Scientist: The target is the Holliday junction resolvase of Macropopoxvirus. What surface does this 63-residue minibinder cover?

Target sequence: MAVNARSGREIVCAFDLGVRNSACACFIVDSERGVGLVSLEKLDWSRDWEQRVAEAVRRHSPDVVVLEKQMMGSSSAKFVYFIKGLLYGSDTRVVCRNPVMRGGRYRDRKRASVSLFLNRVAFLCREDAPVELLDALIKLDDVADSFNLGLNYIVKKMKN

Starting binder: QKIKIDKKKALDNLKEQVEKKMDELSPEKQKKAKELLERMEKKLEKGEPLNSQDYLEIEKIIN

This is the structural model for those sequences.
């Protein structure tokens, strides 16, 4: 049996994919305690990207990797295929999901994503520790997208 | 410059989202959402951590 017992505890890592501005939100999901935020990270995959992607995907030993769906021909599509290949045959599931914010103008979607993230993260933060993490972030757009992608996956899975 | 997590504002926003959906919810879901919001409000008033499970339950109810 792989490392993951069926105890109702899962690690979920969601990625907003970009060449220079990728981001990862990592969650711990517990059937009794709900959801906690493990980390929020900005990532740069413009150089040594095979090594950097592999490191990012494996860092928290996730049970589930959630990726934003990419259109054919997207500069980020290679990351989806690479991650699927990297994790093929492992106990880690890879799921692809549509972006949380769809339609409308680009900057409106980004503002909505950040607003949603800030309002939701408040319920996952126990004290001031996440505030220090957020203070270190220069730009929230990519982090918010990854966070909302991951949390929406978690919420939807719990409905089933 | 500094990002401040405002738990009161977040709860107020959640209450607003529930209110927008209230007429679409079954009576059972309406009652459950109100109970969860009241529980969270009491914890906020006491300075206690908000319960992420209660938050997720509300998200399941309205989405």

Colleague: A largely hydrophobic patch, including the target's helical residues Phe123, Leu124, Leu134, Val155 and Met158, and a strand around Val35. All structures and binding outcomes here are predictions, with no measurements behind them. Each candidate is compared with its parent, the best design so far.

Scientist: Does K2N leave binding intact?

Colleague: Yes, predicted binding is essentially untouched. The binder's Lys2 rests against target Asp135, while asparagine finds no steady partner, so that contact seems dispensable. The parent stays.

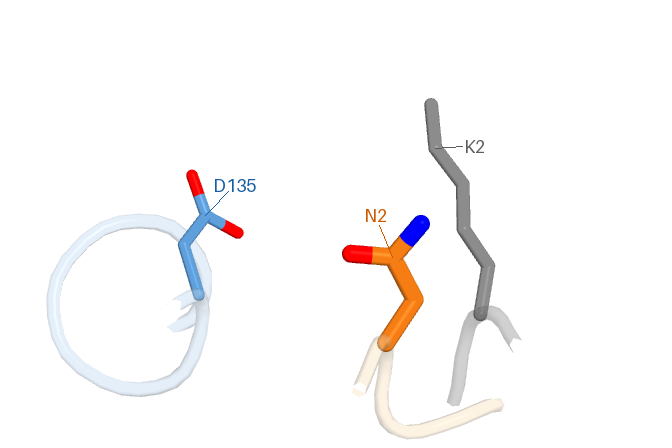
K2N near target Asp135, with the old side chain gray, the new one orange and target residues blue. Only one of the repeated predictions is pictured each time, with dashes for its possible hydrogen bonds; the discussion ignores those that don't recur across predictions.

Scientist: Does the candidate with I3A and A10L bind more tightly or more loosely than the parent?

Colleague: Far more loosely, by prediction. In the parent, Ile3 meets target Leu134 and Leu140, and Ala10 sits against target Asn119 and Phe123. The candidate has no reliable pose, so lost hydrophobic contact and crowding by leucine are only guesses.

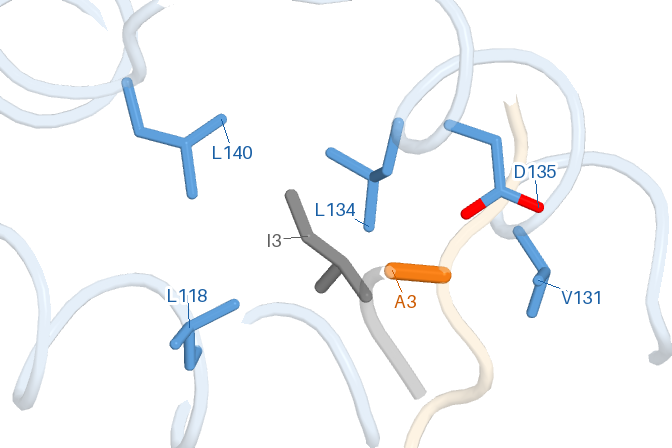
I3A laid onto the parent's pose, near target Leu134, Asp135 and Leu140.

Scientist: Do K7W, A10Q, S52W and Y55H make it bind better?

Colleague: No, it is predicted to bind far worse. The parent's Ser52 hydrogen-bonds to the target backbone at Arg33 and Val35, and its Tyr55 to target Arg120. Both are replaced, while binder positions 7 and 10 gain bulk near target Ala122 and Phe123. No dependable pose emerges, and no single change can be blamed.

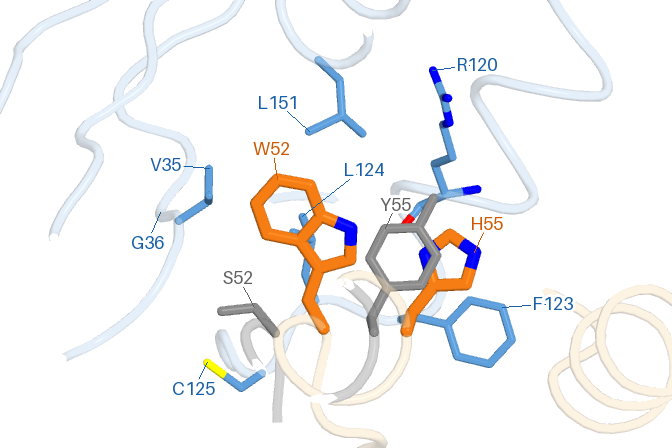
S52W and Y55H with target Val35, Arg120, Phe123 and Leu124.

Scientist: Is binding impaired by L56W with E59R?

Colleague: Yes, severely, in the prediction. On the binder's third helix, Trp56 keeps leucine's contacts with target Gly34, Val35 and Met158 and adds Val29, but Arg59 only grazes target Val155, where glutamate rested. Binder Ser52 and Gln53 lose some contact with the strand. Tryptophan may be too bulky, or arginine unsuited to a site near target Arg120.

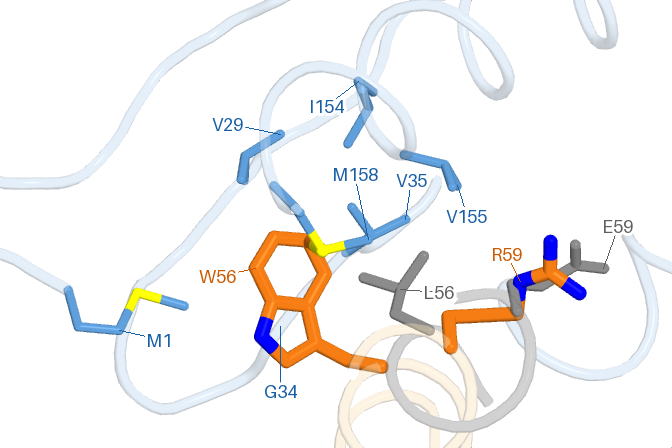
L56W and E59R with target Val29, Val35, Val155 and Met158.

Scientist: Compared with the parent, has I3M improved binding?

Colleague: No, computed binding is on a par, and the parent stays. Methionine touches target Leu134 and Leu140 as isoleucine does, suggesting that either hydrophobic side chain serves.

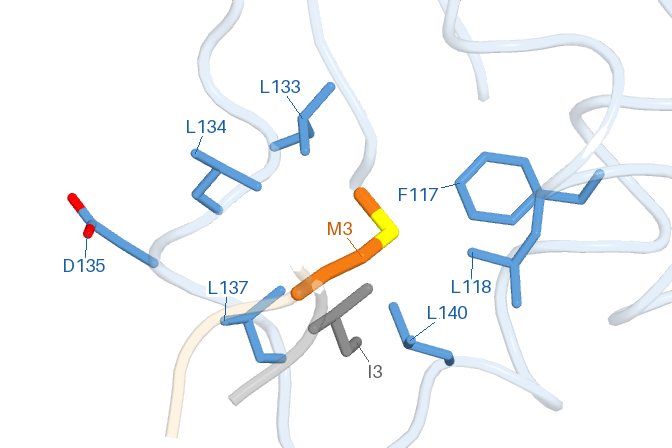
I3M beside target Leu134 and Leu140.

Scientist: I'm tempted to drop M40Y. Would I miss a better binder?

Colleague: No, drop it; predicted binding declines. Either residue reaches target Phe123 from the binder's second helix. Elsewhere, binder Tyr55 loses its hydrogen bond to target Arg120, which pairs with binder Glu59 instead, and contacts with target Leu134 and Val155 are lost. The rigid ring may disturb how the binder sits.

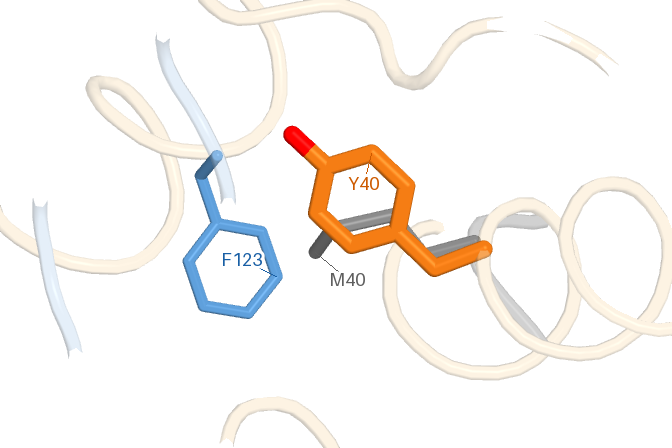
M40Y beside target Phe123.

Scientist: Do I3L and S52F leave binding intact?

Colleague: No, they are expected to impair it. The binder's Leu3 meets target Phe117 instead of Leu134 and Leu140. In the binder's loop, Phe52 trades serine's hydrogen bonds to the strand for contact with target Phe123, Leu124 and Leu151, and binder Tyr55 again loses its hydrogen bond. The added hydrophobic contact apparently cannot offset the losses.

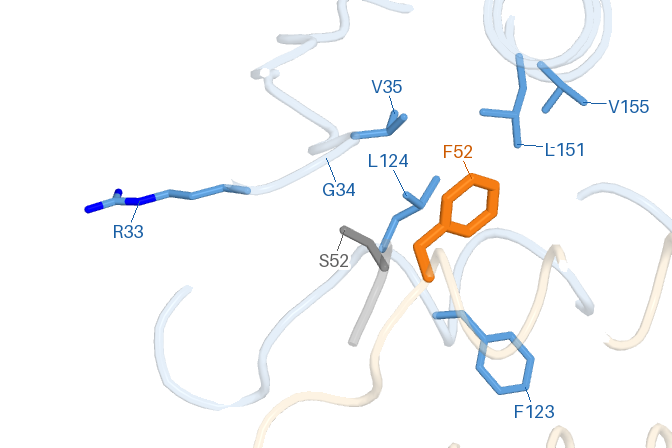
S52F among target Val35, Phe123, Leu124 and Leu151.

Scientist: With K2R, A10K, L11M and P49D, is binding tighter or looser?

Colleague: Much looser, as modelled. The binder's Lys10 hydrogen-bonds to target Asn119, but its Arg2, Met11 and Asp49 only brush the surface. The pose shifts, separating binder Ile3 from target Leu140 and binder Ile5 from target Leu134. Every candidate so far with a large residue at binder position 10 fares badly, suggesting limited room, though none isolates that change.

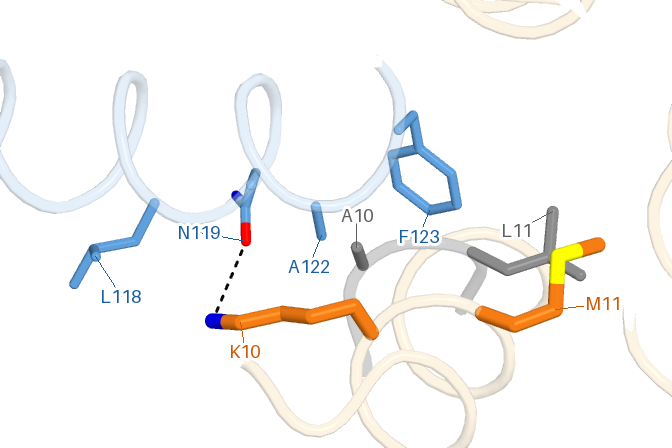
A10K and L11M near target Asn119, Ala122 and Phe123.

Scientist: Does L56A make it bind better?

Colleague: No, predicted binding is far worse. The binder's Ala56 still touches target Met158 but cannot reach Gly34 and Val35. A new salt bridge from binder Glu59 to target Arg120 does not compensate. This lone change suggests that position 56 needs enough length to span the target's helix and strand.

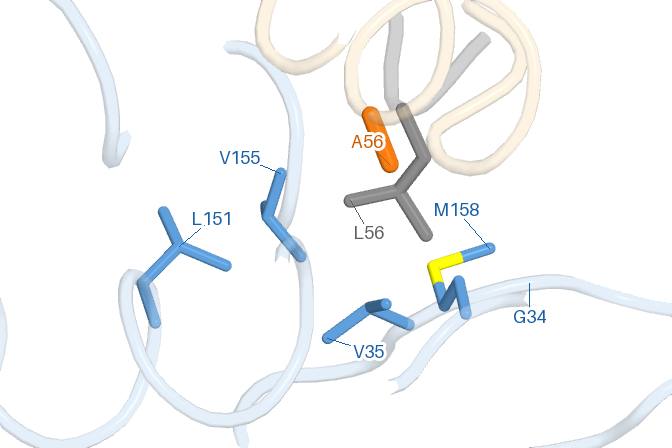
L56A with target Gly34, Val35 and Met158.

Scientist: Is binding impaired by Q53P?

Colleague: Not at all; it is predicted to improve, and this becomes the parent. The binder's Gln53 hydrogen-bonds to the backbone of target Gly34, whereas Pro53 leans on target Arg33. Binder Ser52 loses its bonds to the strand, while binder Asn51 settles against target Leu124, Cys125 and Arg126. Proline often suits the start of a helix, and here it may reposition the preceding loop.

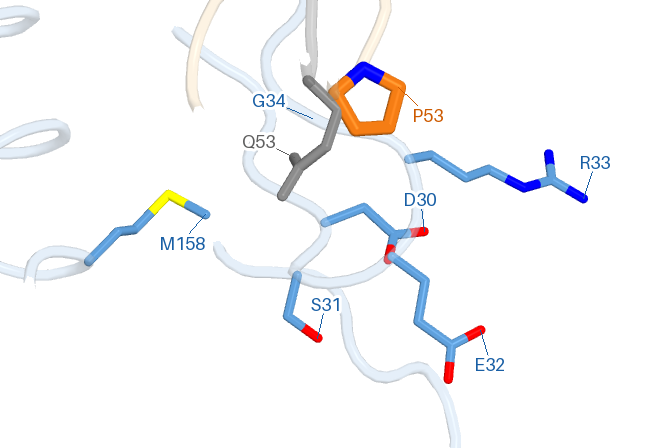
Q53P beside target Arg33 and Gly34.

Scientist: Against this parent, have I5M and P53D improved binding?

Colleague: No, computed binding has declined sharply. The binder's Met5 keeps target Val121 but loses Ala122, and its Asp53 hardly reaches target Gly34. Binder Asn51 loses its new contacts, which fits a role for proline in setting the loop, although Met5 may share the blame.

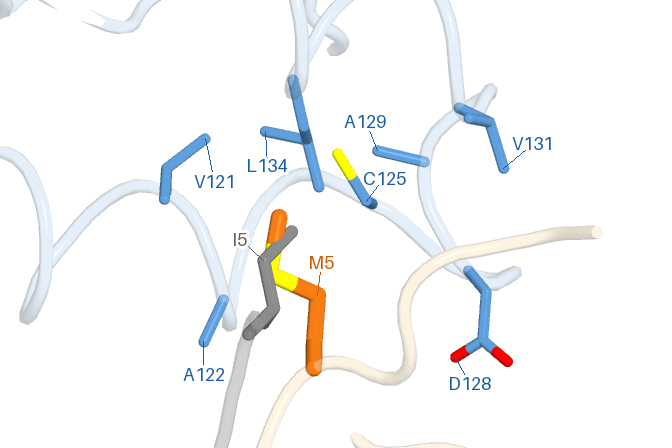
I5M near target Val121, Ala122 and Leu134.

Scientist: If I drop the candidate with I3E, D6F, L56M and K60V, do I miss a better binder?

Colleague: Yes, keep it; it is predicted to bind far better and becomes the parent. The pose shifts. Where binder Asp6 has no steady partner, Phe6 nestles among target Leu118, Val121, Ala122, Pro130, Val131 and Leu134, a hydrophobic hollow suited to an aromatic ring. Binder Glu3 gives up isoleucine's contact with target Leu140 and hydrogen-bonds to the target backbone at Val131 and Glu132, despite the latter's like charge. Binder Lys7 now engages target Asp128 and Pro130.

On the third helix, the binder's Met56 loses target Gly34 but adds Leu151 and Val155. Its Val60 stays against target Met158 and Lys159 without lysine's hydrogen bond. Phe6 is a tempting explanation, but the four changes share the credit.

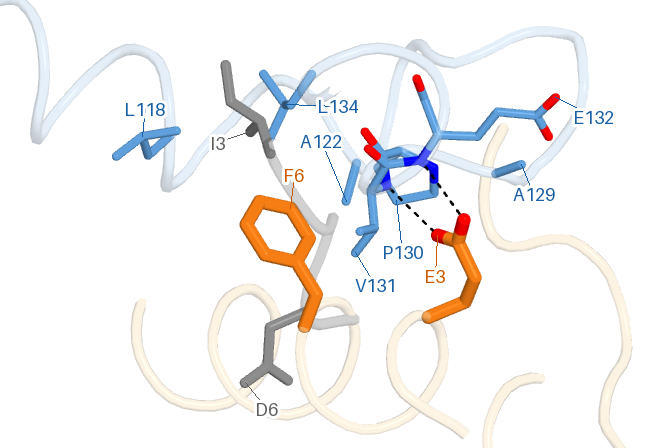
I3E and D6F, with the old binder laid onto the new pose, near target Leu118, Pro130, Val131, Glu132 and Leu134.

Scientist: Do A10S and E59L leave binding intact?

Colleague: Yes, and they improve it in the prediction, so both carry forward. The binder's Ser10 stays small and keeps alanine's contact with target Phe123. Its Leu59 gives up a salt bridge with target Arg120 and lies against Leu151 as well as Val155, plausibly a better match for that nonpolar surface. Binder Leu11 and Asn51 also close on target Phe123, though Asn51 loses hydrogen bonds. Neither change is isolated.

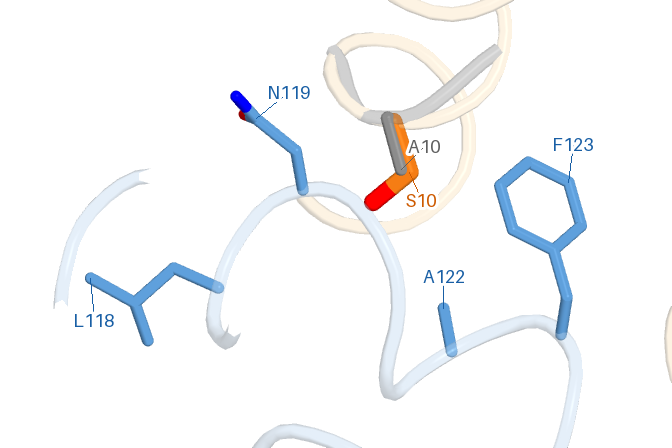
A10S beside target Asn119, Ala122 and Phe123.

Scientist: Does the E3H candidate bind more tightly or more loosely?

Colleague: More loosely, by prediction. The binder's His3 touches target Asp128 and Val131 but lacks glutamate's hydrogen bonds to the target backbone, and binder Phe6 loses target Leu118 and Val131. Those bonds seem to matter more than relieving repulsion from target Glu132.

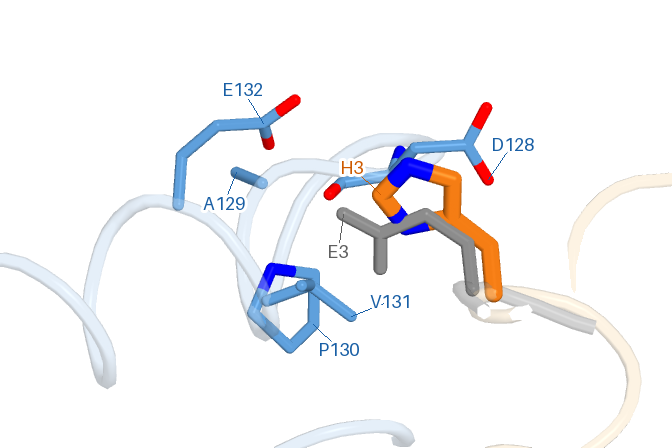
E3H near target Asp128, Val131 and Glu132.

Scientist: Does P49D alone make it bind better?

Colleague: No, it is expected to bind worse. The binder's loop residue Pro49 rests against target Asp128, so aspartate puts two negative charges together. Repulsion may explain why binder Leu50 loses its backbone hydrogen bond to that residue, and binder Asn51 its hold on target Phe123 and Leu124.

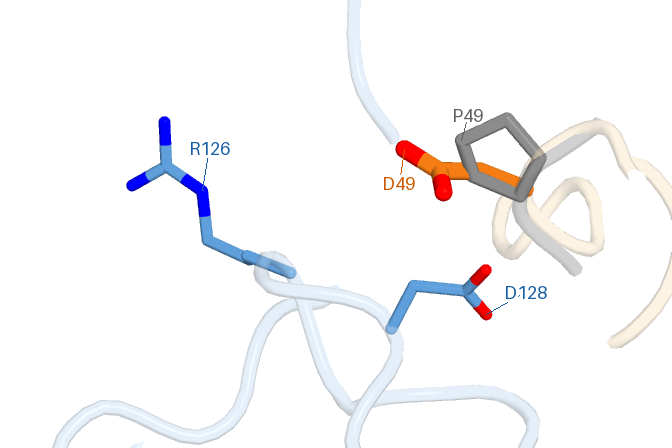
P49D beside target Arg126 and Asp128.

Scientist: Is binding impaired by N63S?

Colleague: No, predicted binding is preserved, and the parent stays. The binder's terminal residue hydrogen-bonds to target Lys159 through its backbone, which either amino acid supplies.

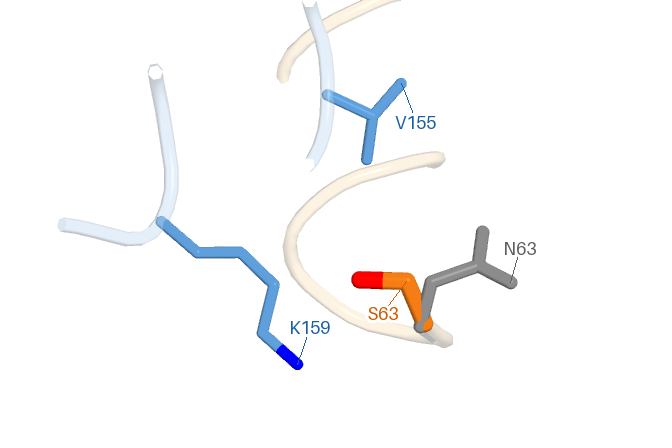
N63S near target Val155 and Lys159.

Scientist: Which design is best overall?

Colleague: The one carrying I3E, D6F, A10S, Q53P, L56M, E59L and K60V. It is predicted to bind far better than the start, with a confidently modelled interface.

Its sequence: QKEKIFKKKSLDNLKEQVEKKMDELSPEKQKKAKELLERMEKKLEKGEPLNSPDYMEILVIIN

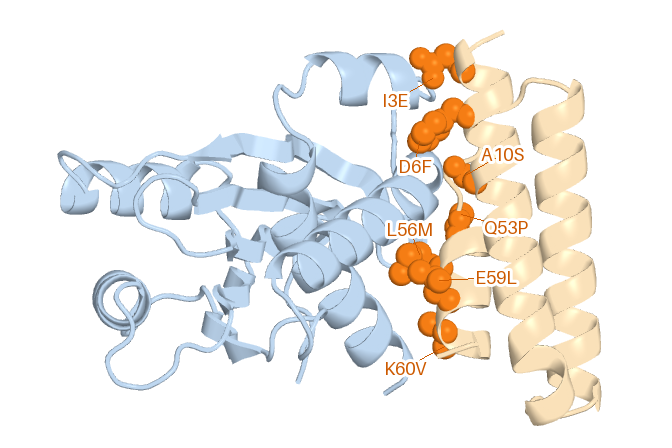
The final complex, with the target pale blue, the binder pale orange and side chains that differ from the start as orange spheres.

Scientist: What does this target want from a binder?

Colleague: The predictions favor hydrophobic coverage with hydrogen bonds at the edges. Binder Phe6 fills the hollow between target Leu118 and Leu134. Binder Leu11, Leu14, Met40, Leu50 and Tyr55 surround target Phe123, alongside a small residue at position 10. Long aliphatic side chains at binder positions 56 and 59 cover target Val35, Leu151, Val155 and Met158. Glutamate at binder position 3 bonds to the target backbone, and proline at 53 appears to set the loop. The preferences at 6, 10 and 59 rest on combined changes, so they are less certain.

In the binder, the predictions argue against alanine at 56, tyrosine at 40, histidine in place of Glu3, and a negative charge at 49 facing target Asp128. More tentatively, they also disfavor large residues at 10 and aromatic rings at 52 or 56.